Designing a nanobody against a YCII-related protein

The target is a YCII-related domain-containing protein from Actinomycetes, or possibly one domain of it: MQYCLLMHYQEGPEAGLSEEDMAPARAAFARYADDLDAAGVLIGTQVLQSASATTTYTARNGKPEIQDGPFAETRERLGGVFVIDVPDLDAALQWAGRCPAAQWGSVEVRPVAVTYARGTGWYTP

The binder starts as this nanobody: QLQLVESGGGLVQAGGSMRLSCAASRNISKYVVGWHRQAPGKQRELVAKIFVKITIYADSVKGRFTISRDNTKNTVYLQMNSLKVEDTAVYYCAAYDFDDIAEYWGQGTQVTVSS

Modelled complex:
């Protein structure tokens, strides 16, 4: 069963952290990915650029609008995702507890309903 | 290897203030450092964390407690104001090192709030 581990945290630069301050946490994310891969459960990961690099497109009622910045302004920002394949929620929560983002942010654990894979198409994970 | 020693606990009247200190045996400027507490018959709970300048508080202490650090002294503080009887607990300092993926704990200090 696949789960999204959605990482939410306050961004280091926005909080006044230097690149040196953030380097240990970035290295921990790299090791976390290696651990997931070594356990054979890593499907993929995307660590996003800052929310300030976001462009939001909406087209409600056929009126396209383009906005700099994220859809919602929050103190903890969506920073990335790990997609993992594990037996159940308890296994997913064990991995969420080991995620570096849990140390100063939150990890939202959501099961995947359907996925698309290149070469395979749509399937239920 | 990393040693943490809490101090500043004791007896205080409700409505009073107290400051806890957590002295580290070496530089902890890059650690996530926090205070946890355990009341009698309850599980240990997070009180506050600090990661460089980022601070996190339990809802029960927001606005009353302040976590801060002095890197020149390798010390993290918990300033506790407007104390309540339910704040009575053993308070523990904990530090997490991203490099070693290790968590270090102090021995705890008792805080007792009398009515």

The site is mostly helical. On the target, L17, P24, A25, A28, Y32, P100 and W104 offer nonpolar surface among polar residues such as D21, R31, R98 and Q103. All structures here are computed, and every verdict on binding comes from a prediction about the interface, not a measurement. Numbering runs sequentially along each chain and follows no antibody scheme. Each candidate is made from, and compared with, the incumbent, the best design so far.

1. What do K30H in CDR1, T55D in CDR2 and Y96S in CDR3 do together? They give a predicted loss. In the incumbent, binder K30 forms a salt bridge with target D21 and a hydrogen bond to the backbone of target E20. Binder Y96 rests against target Q103, and binder T55 grazes target R75. The candidate cannot be placed with confidence. Losing the charge or the ring may matter, but the effects cannot be separated.

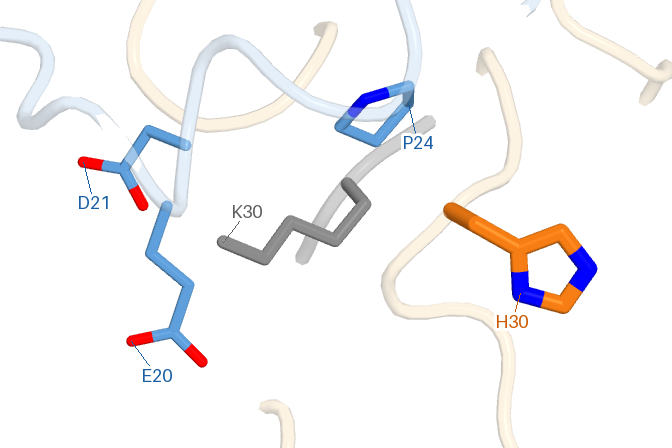
K30H beside target E20, D21 and P24, with the old side chain gray, the new one orange and target residues blue. Here and below, any dashes link polar atoms that lie close in one sampled model; a bond that most other predictions lack is treated as absent in the text.

2. How does I56K in CDR2 fare? The result is a predicted loss. Binder I56 lies against target W104, and no reliable pose emerges with lysine. A branched hydrocarbon probably suits the indole ring better than a flexible, charged chain.

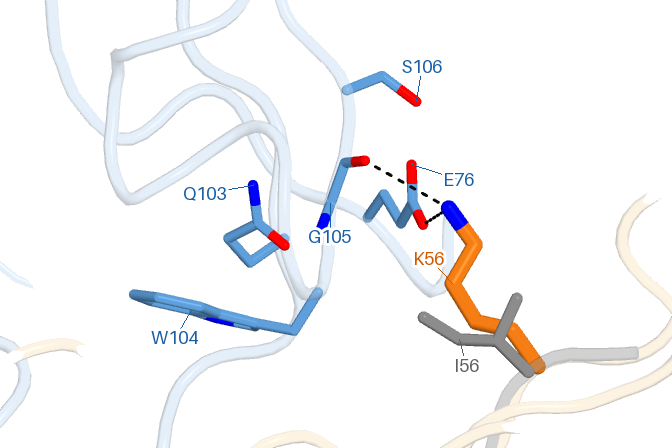
I56K near target Q103, W104 and G105.

3. What follows from F98L in CDR3? A predicted loss follows. The binder's F98 ring spans target P24, A25, A28, P100, Q103 and W104. The leucine's placement is uncertain, but it is plausibly too small to cover so broad a patch.

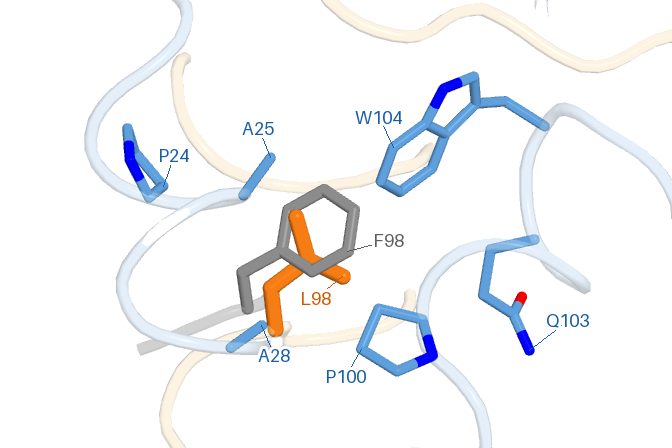
F98L among target P24, A25, A28 and W104.

4. Does I54L, a swap of isomers in CDR2, make a difference? It does, producing a predicted loss. Binder I54 nestles among target Q10, A15, L17 and W104, whereas the candidate has no dependable pose. Since size and hydrophobicity hardly change, the position of the branch may be what counts.

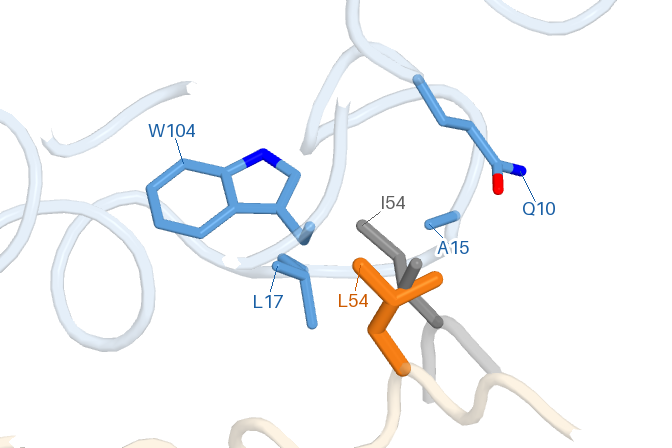
I54L among target Q10, A15, L17 and W104.

5. What about F51Y in CDR2 with F98I in CDR3? The pair brings a large predicted loss. Binder F51 touches target L17 and W104, and binder F98 also meets that tryptophan. Both mutations alter its nonpolar surroundings, but with no trustworthy model of the complex, neither can be singled out.

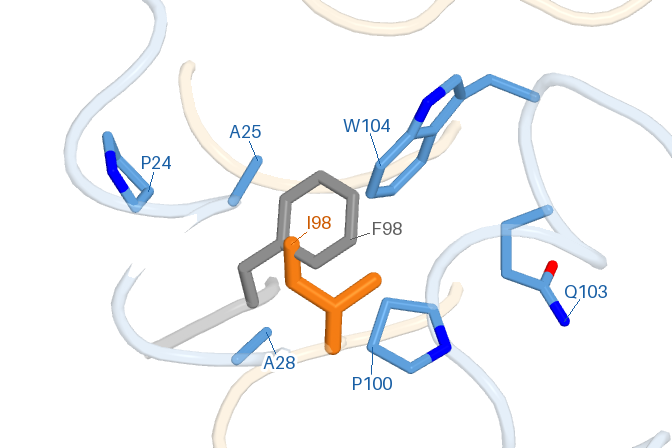
F98I near target P24, A25, A28 and W104.

6. How does the smaller side chain of I54V compare? It comes out as a predicted loss, with the binding geometry unresolved. Valine keeps isoleucine's branching but has less reach toward target A15, L17 and W104. Taken with I54L, this suggests that both length and shape matter.

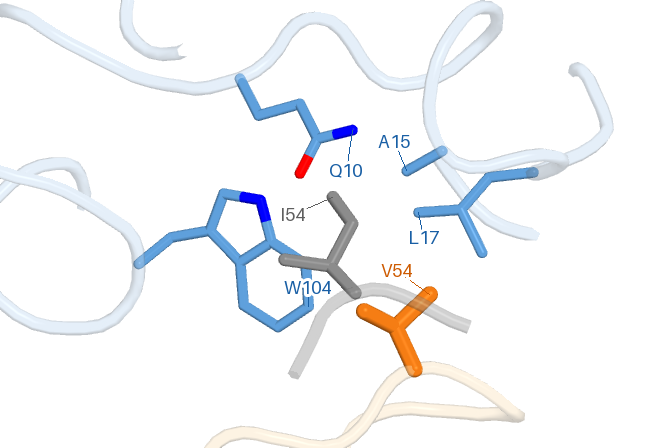
I54V beside target Q10, A15, L17 and W104.

7. What does F51Y do alone? It causes a large predicted loss, so this mutation could account for candidate 5 by itself. No convincing pose is found. The added hydroxyl may be costly to accommodate beside target L17 and W104, where phenylalanine offers only hydrocarbon.

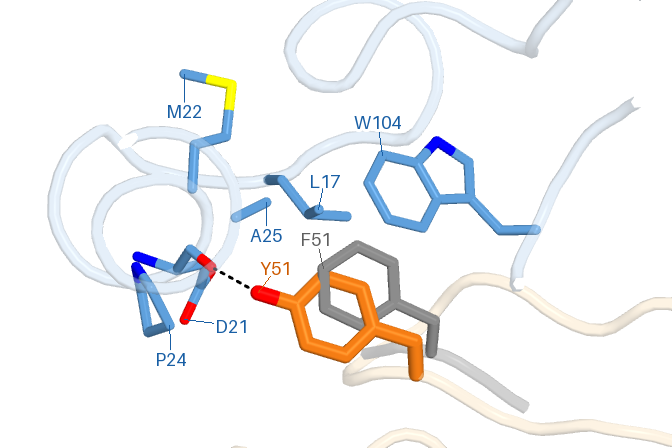
F51Y near target L17, D21, A25 and W104.

8. What happens when V32P in CDR1 accompanies F51W? The predicted loss is large. Binder V32 only brushes target Q103, while binder F51 sits against target L17 and W104. Proline restricts the backbone and tryptophan adds bulk, but the modelled complex is too uncertain to show whether either, or their combination, is responsible.

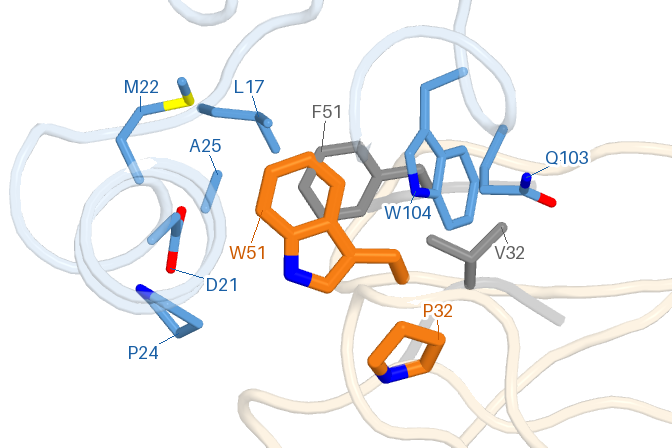
F51W and V32P with target L17, A25, Q103 and W104.

9. What comes of I101L in CDR3? It yields a predicted gain and becomes the incumbent. Isoleucine scarcely reaches target R31, whereas leucine settles against target A28, R31 and Y32. Branching farther from the backbone appears to fit this helical surface better. Elsewhere, binder K49 gains a hydrogen bond to target Q103 and binder Y96 gains one to the backbone of target R98, although binder K30 loses its salt bridge.

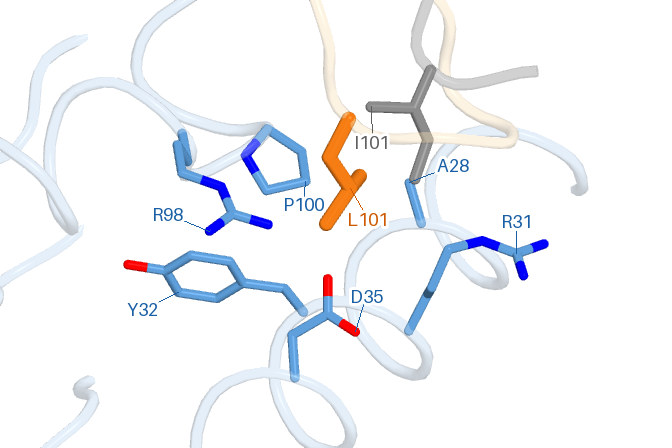
I101L beside target A28, R31 and Y32.

10. How do V32T in CDR1 and V52Y in CDR2 perform? Together they incur a large predicted loss. Binder V32 now leans on target Q103, and binder V52 on target L17 and D21. The new contacts cannot be established. Tyrosine might crowd a space suited to valine, though threonine's polarity could also contribute.

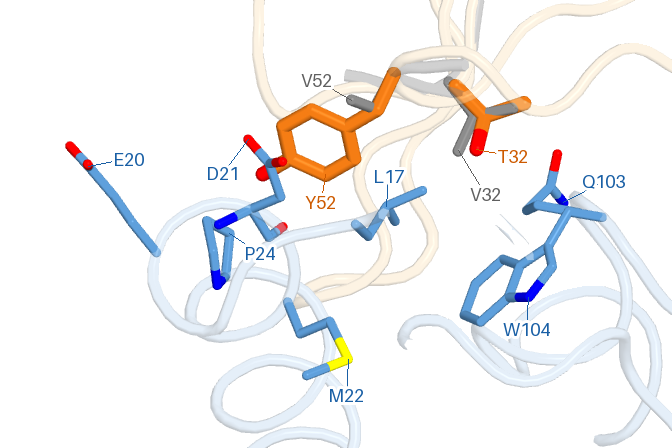
V52Y and V32T laid onto the incumbent's pose, near target L17, D21 and Q103.

11. What is the effect of V32A with L101G and E103K in CDR3? A large predicted loss results, and the pose is left in doubt. Glycine removes the side chain that meets target A28, R31 and Y32, and may loosen the loop. That is a plausible cause, but the candidate also trims binder V32 and reverses the charge of binder E103, both near target Q103.

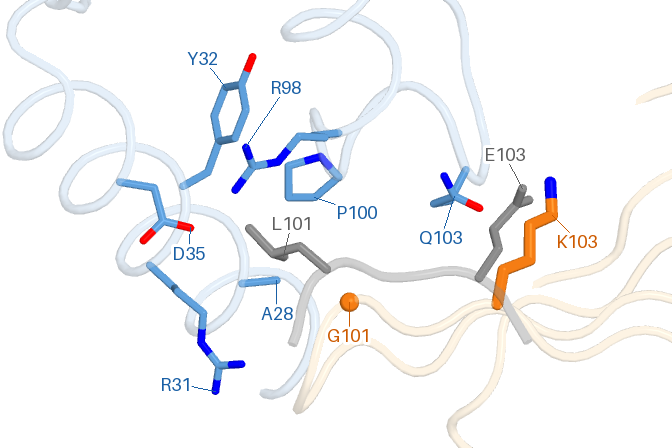
L101G and E103K with target A28, R31, Y32 and Q103.

12. Where do K49N and F51W in CDR2, plus Y96F in CDR3, lead? They lead to a predicted gain, and all are carried forward. Binder W51 keeps the contacts with target L17 and W104 and extends to target M22 and A25. Binder N49 preserves lysine's hydrogen bonding to target Q103. Binder F96 stays against target P100 and Q103 but gives up the hydrogen bond to the backbone of target R98. The broader ring at 51 may help, though this candidate does not isolate it.

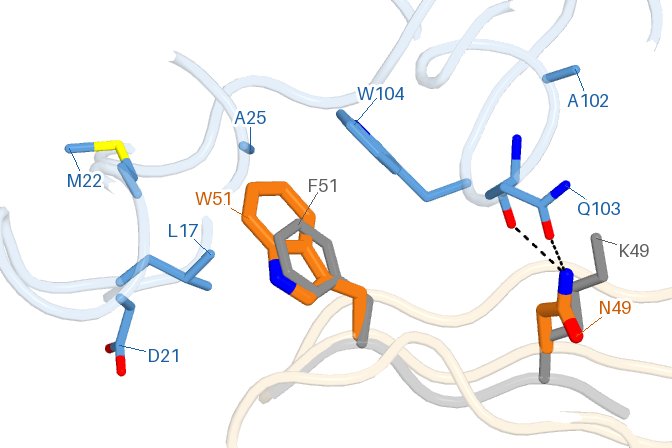
F51W and K49N among target L17, M22, A25, Q103 and W104.

13. How does W51Y fare in this setting? It registers a predicted loss. Tyrosine still touches target L17 and W104 and adds a hydrogen bond to the backbone of target D21, but no longer reaches target M22 or A25. Nonpolar coverage seems worth more here than the new bond.

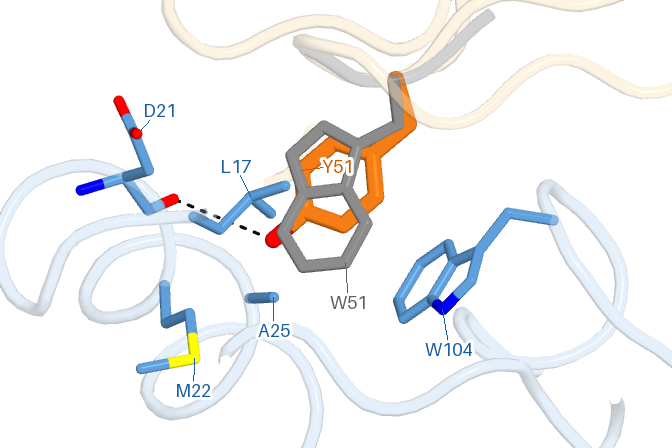
W51Y near target L17, D21, M22, A25 and W104.

14. What does K53W in CDR2 bring? It brings a large predicted loss. Binder K53 skims target A15, G16 and L17, and the candidate finds no credible placement. A rigid indole may not fit where a flexible lysine can turn toward solvent.

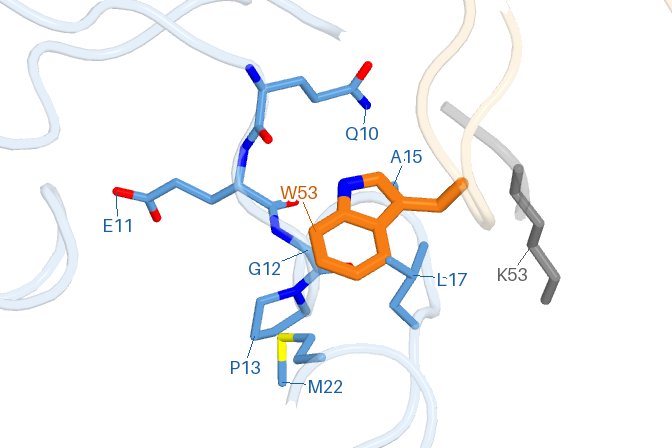
K53W laid onto the incumbent's pose, near target Q10, P13, A15 and L17.

15. What of Y31D and V32P, neighbours in CDR1? This pair gives a predicted gain and joins the incumbent. Binder position 31 makes no lasting target contact before or after, while binder P32 keeps valine's contact with target Q103 and adds target W104. Binder K53 also gains a hydrogen bond to the backbone of target G16, though binder W51 loses touch with target M22. Proline may shape the loop favorably, but the credit cannot be divided. P32 and W51 also appear together in candidate 8, so their value seems to depend on the surrounding sequence.

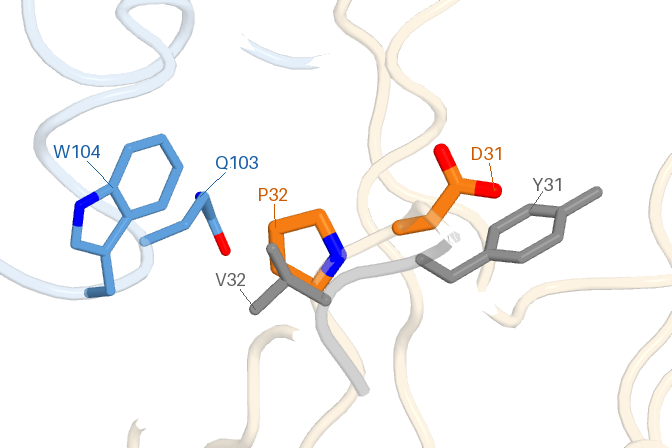
V32P and Y31D with target Q103 and W104.

16. What does F96T in CDR3 do? The outcome is a large predicted loss. Phenylalanine lies across target R98, P100 and Q103, whereas threonine makes only glancing contact with that glutamine. Binder P32 also parts from target W104. New contacts from binder N49 and F98 apparently cannot replace the ring.

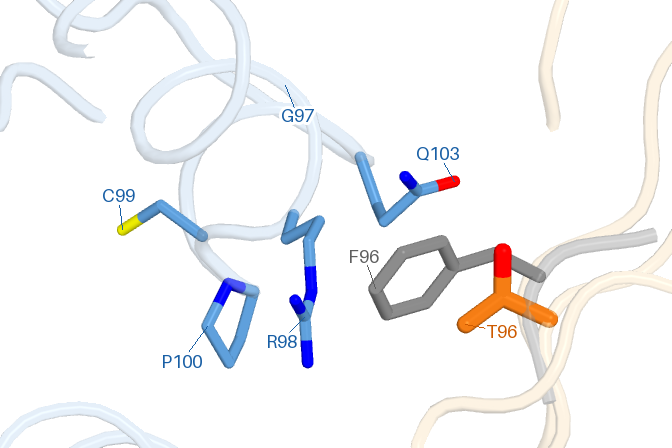
F96T beside target R98, P100 and Q103.

17. How does W51Y behave alongside D99S in CDR3? The combination shows a predicted loss. Binder position 99 hydrogen-bonds to target R31 through its backbone, which serine does too. Tyrosine again falls short of target A25, and binder P32 loses target W104, although binder K30 recovers its salt bridge. Given candidate 13, the smaller ring is the likelier cause.

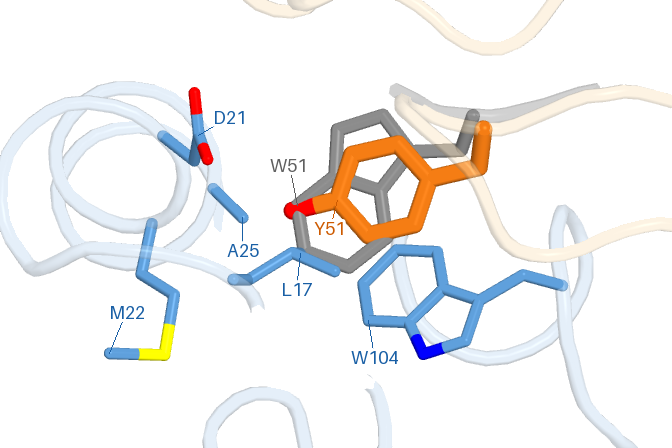
W51Y among target L17, A25 and W104.

18. What results from N49A in CDR2? It amounts to a predicted loss. Asparagine hydrogen-bonds to the backbone of target Q103, while alanine hardly reaches that residue. The missing bond, which lysine also supplies, probably explains the difference.

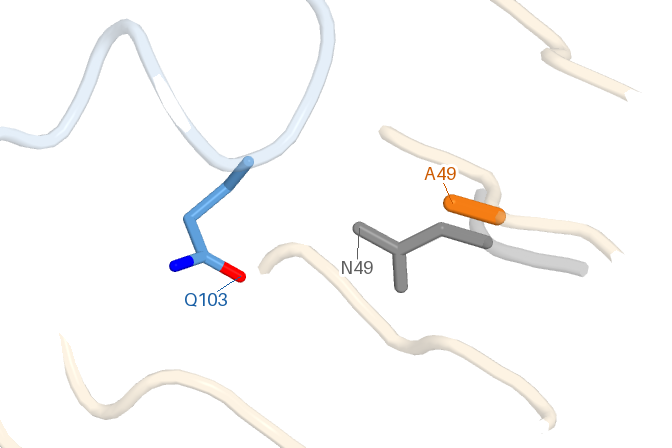
N49A beside target Q103.

The best design overall is candidate 15, which carries Y31D, V32P, K49N, F51W, Y96F and I101L for a large predicted gain over the start, with a confidently modelled interface: QLQLVESGGGLVQAGGSMRLSCAASRNISKDPVGWHRQAPGKQRELVANIWVKITIYADSVKGRFTISRDNTKNTVYLQMNSLKVEDTAVYYCAAFDFDDLAEYWGQGTQVTVSS

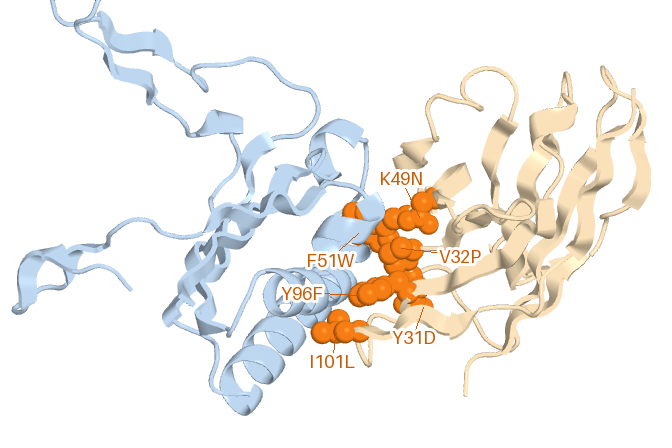
The whole final complex, with the target pale blue, the binder pale orange and side chains that differ from the start as orange spheres.

The predictions favor a binder that surrounds target L17 and W104 with closely fitted nonpolar side chains. In the binder's CDR2, that means tryptophan at 51 and isoleucine at 54 and 56, with valine retained at 52. In its CDR3, they favor aromatic rings at 96, against target P100 and Q103, and at 98, across target P24, A25 and A28. Leucine at binder 101 extends the interface to target R31 and Y32.

Polar support comes from a hydrogen-bond donor at binder 49 that reaches the backbone of target Q103, and from a flexible lysine at binder 53. Binder P32 is favored only as tested with D31 in the later sequence. The predictions argue against tyrosine at binder 51, tryptophan at 53, reshaping I54, a lysine at 56, and giving up the ring at 96 or 98.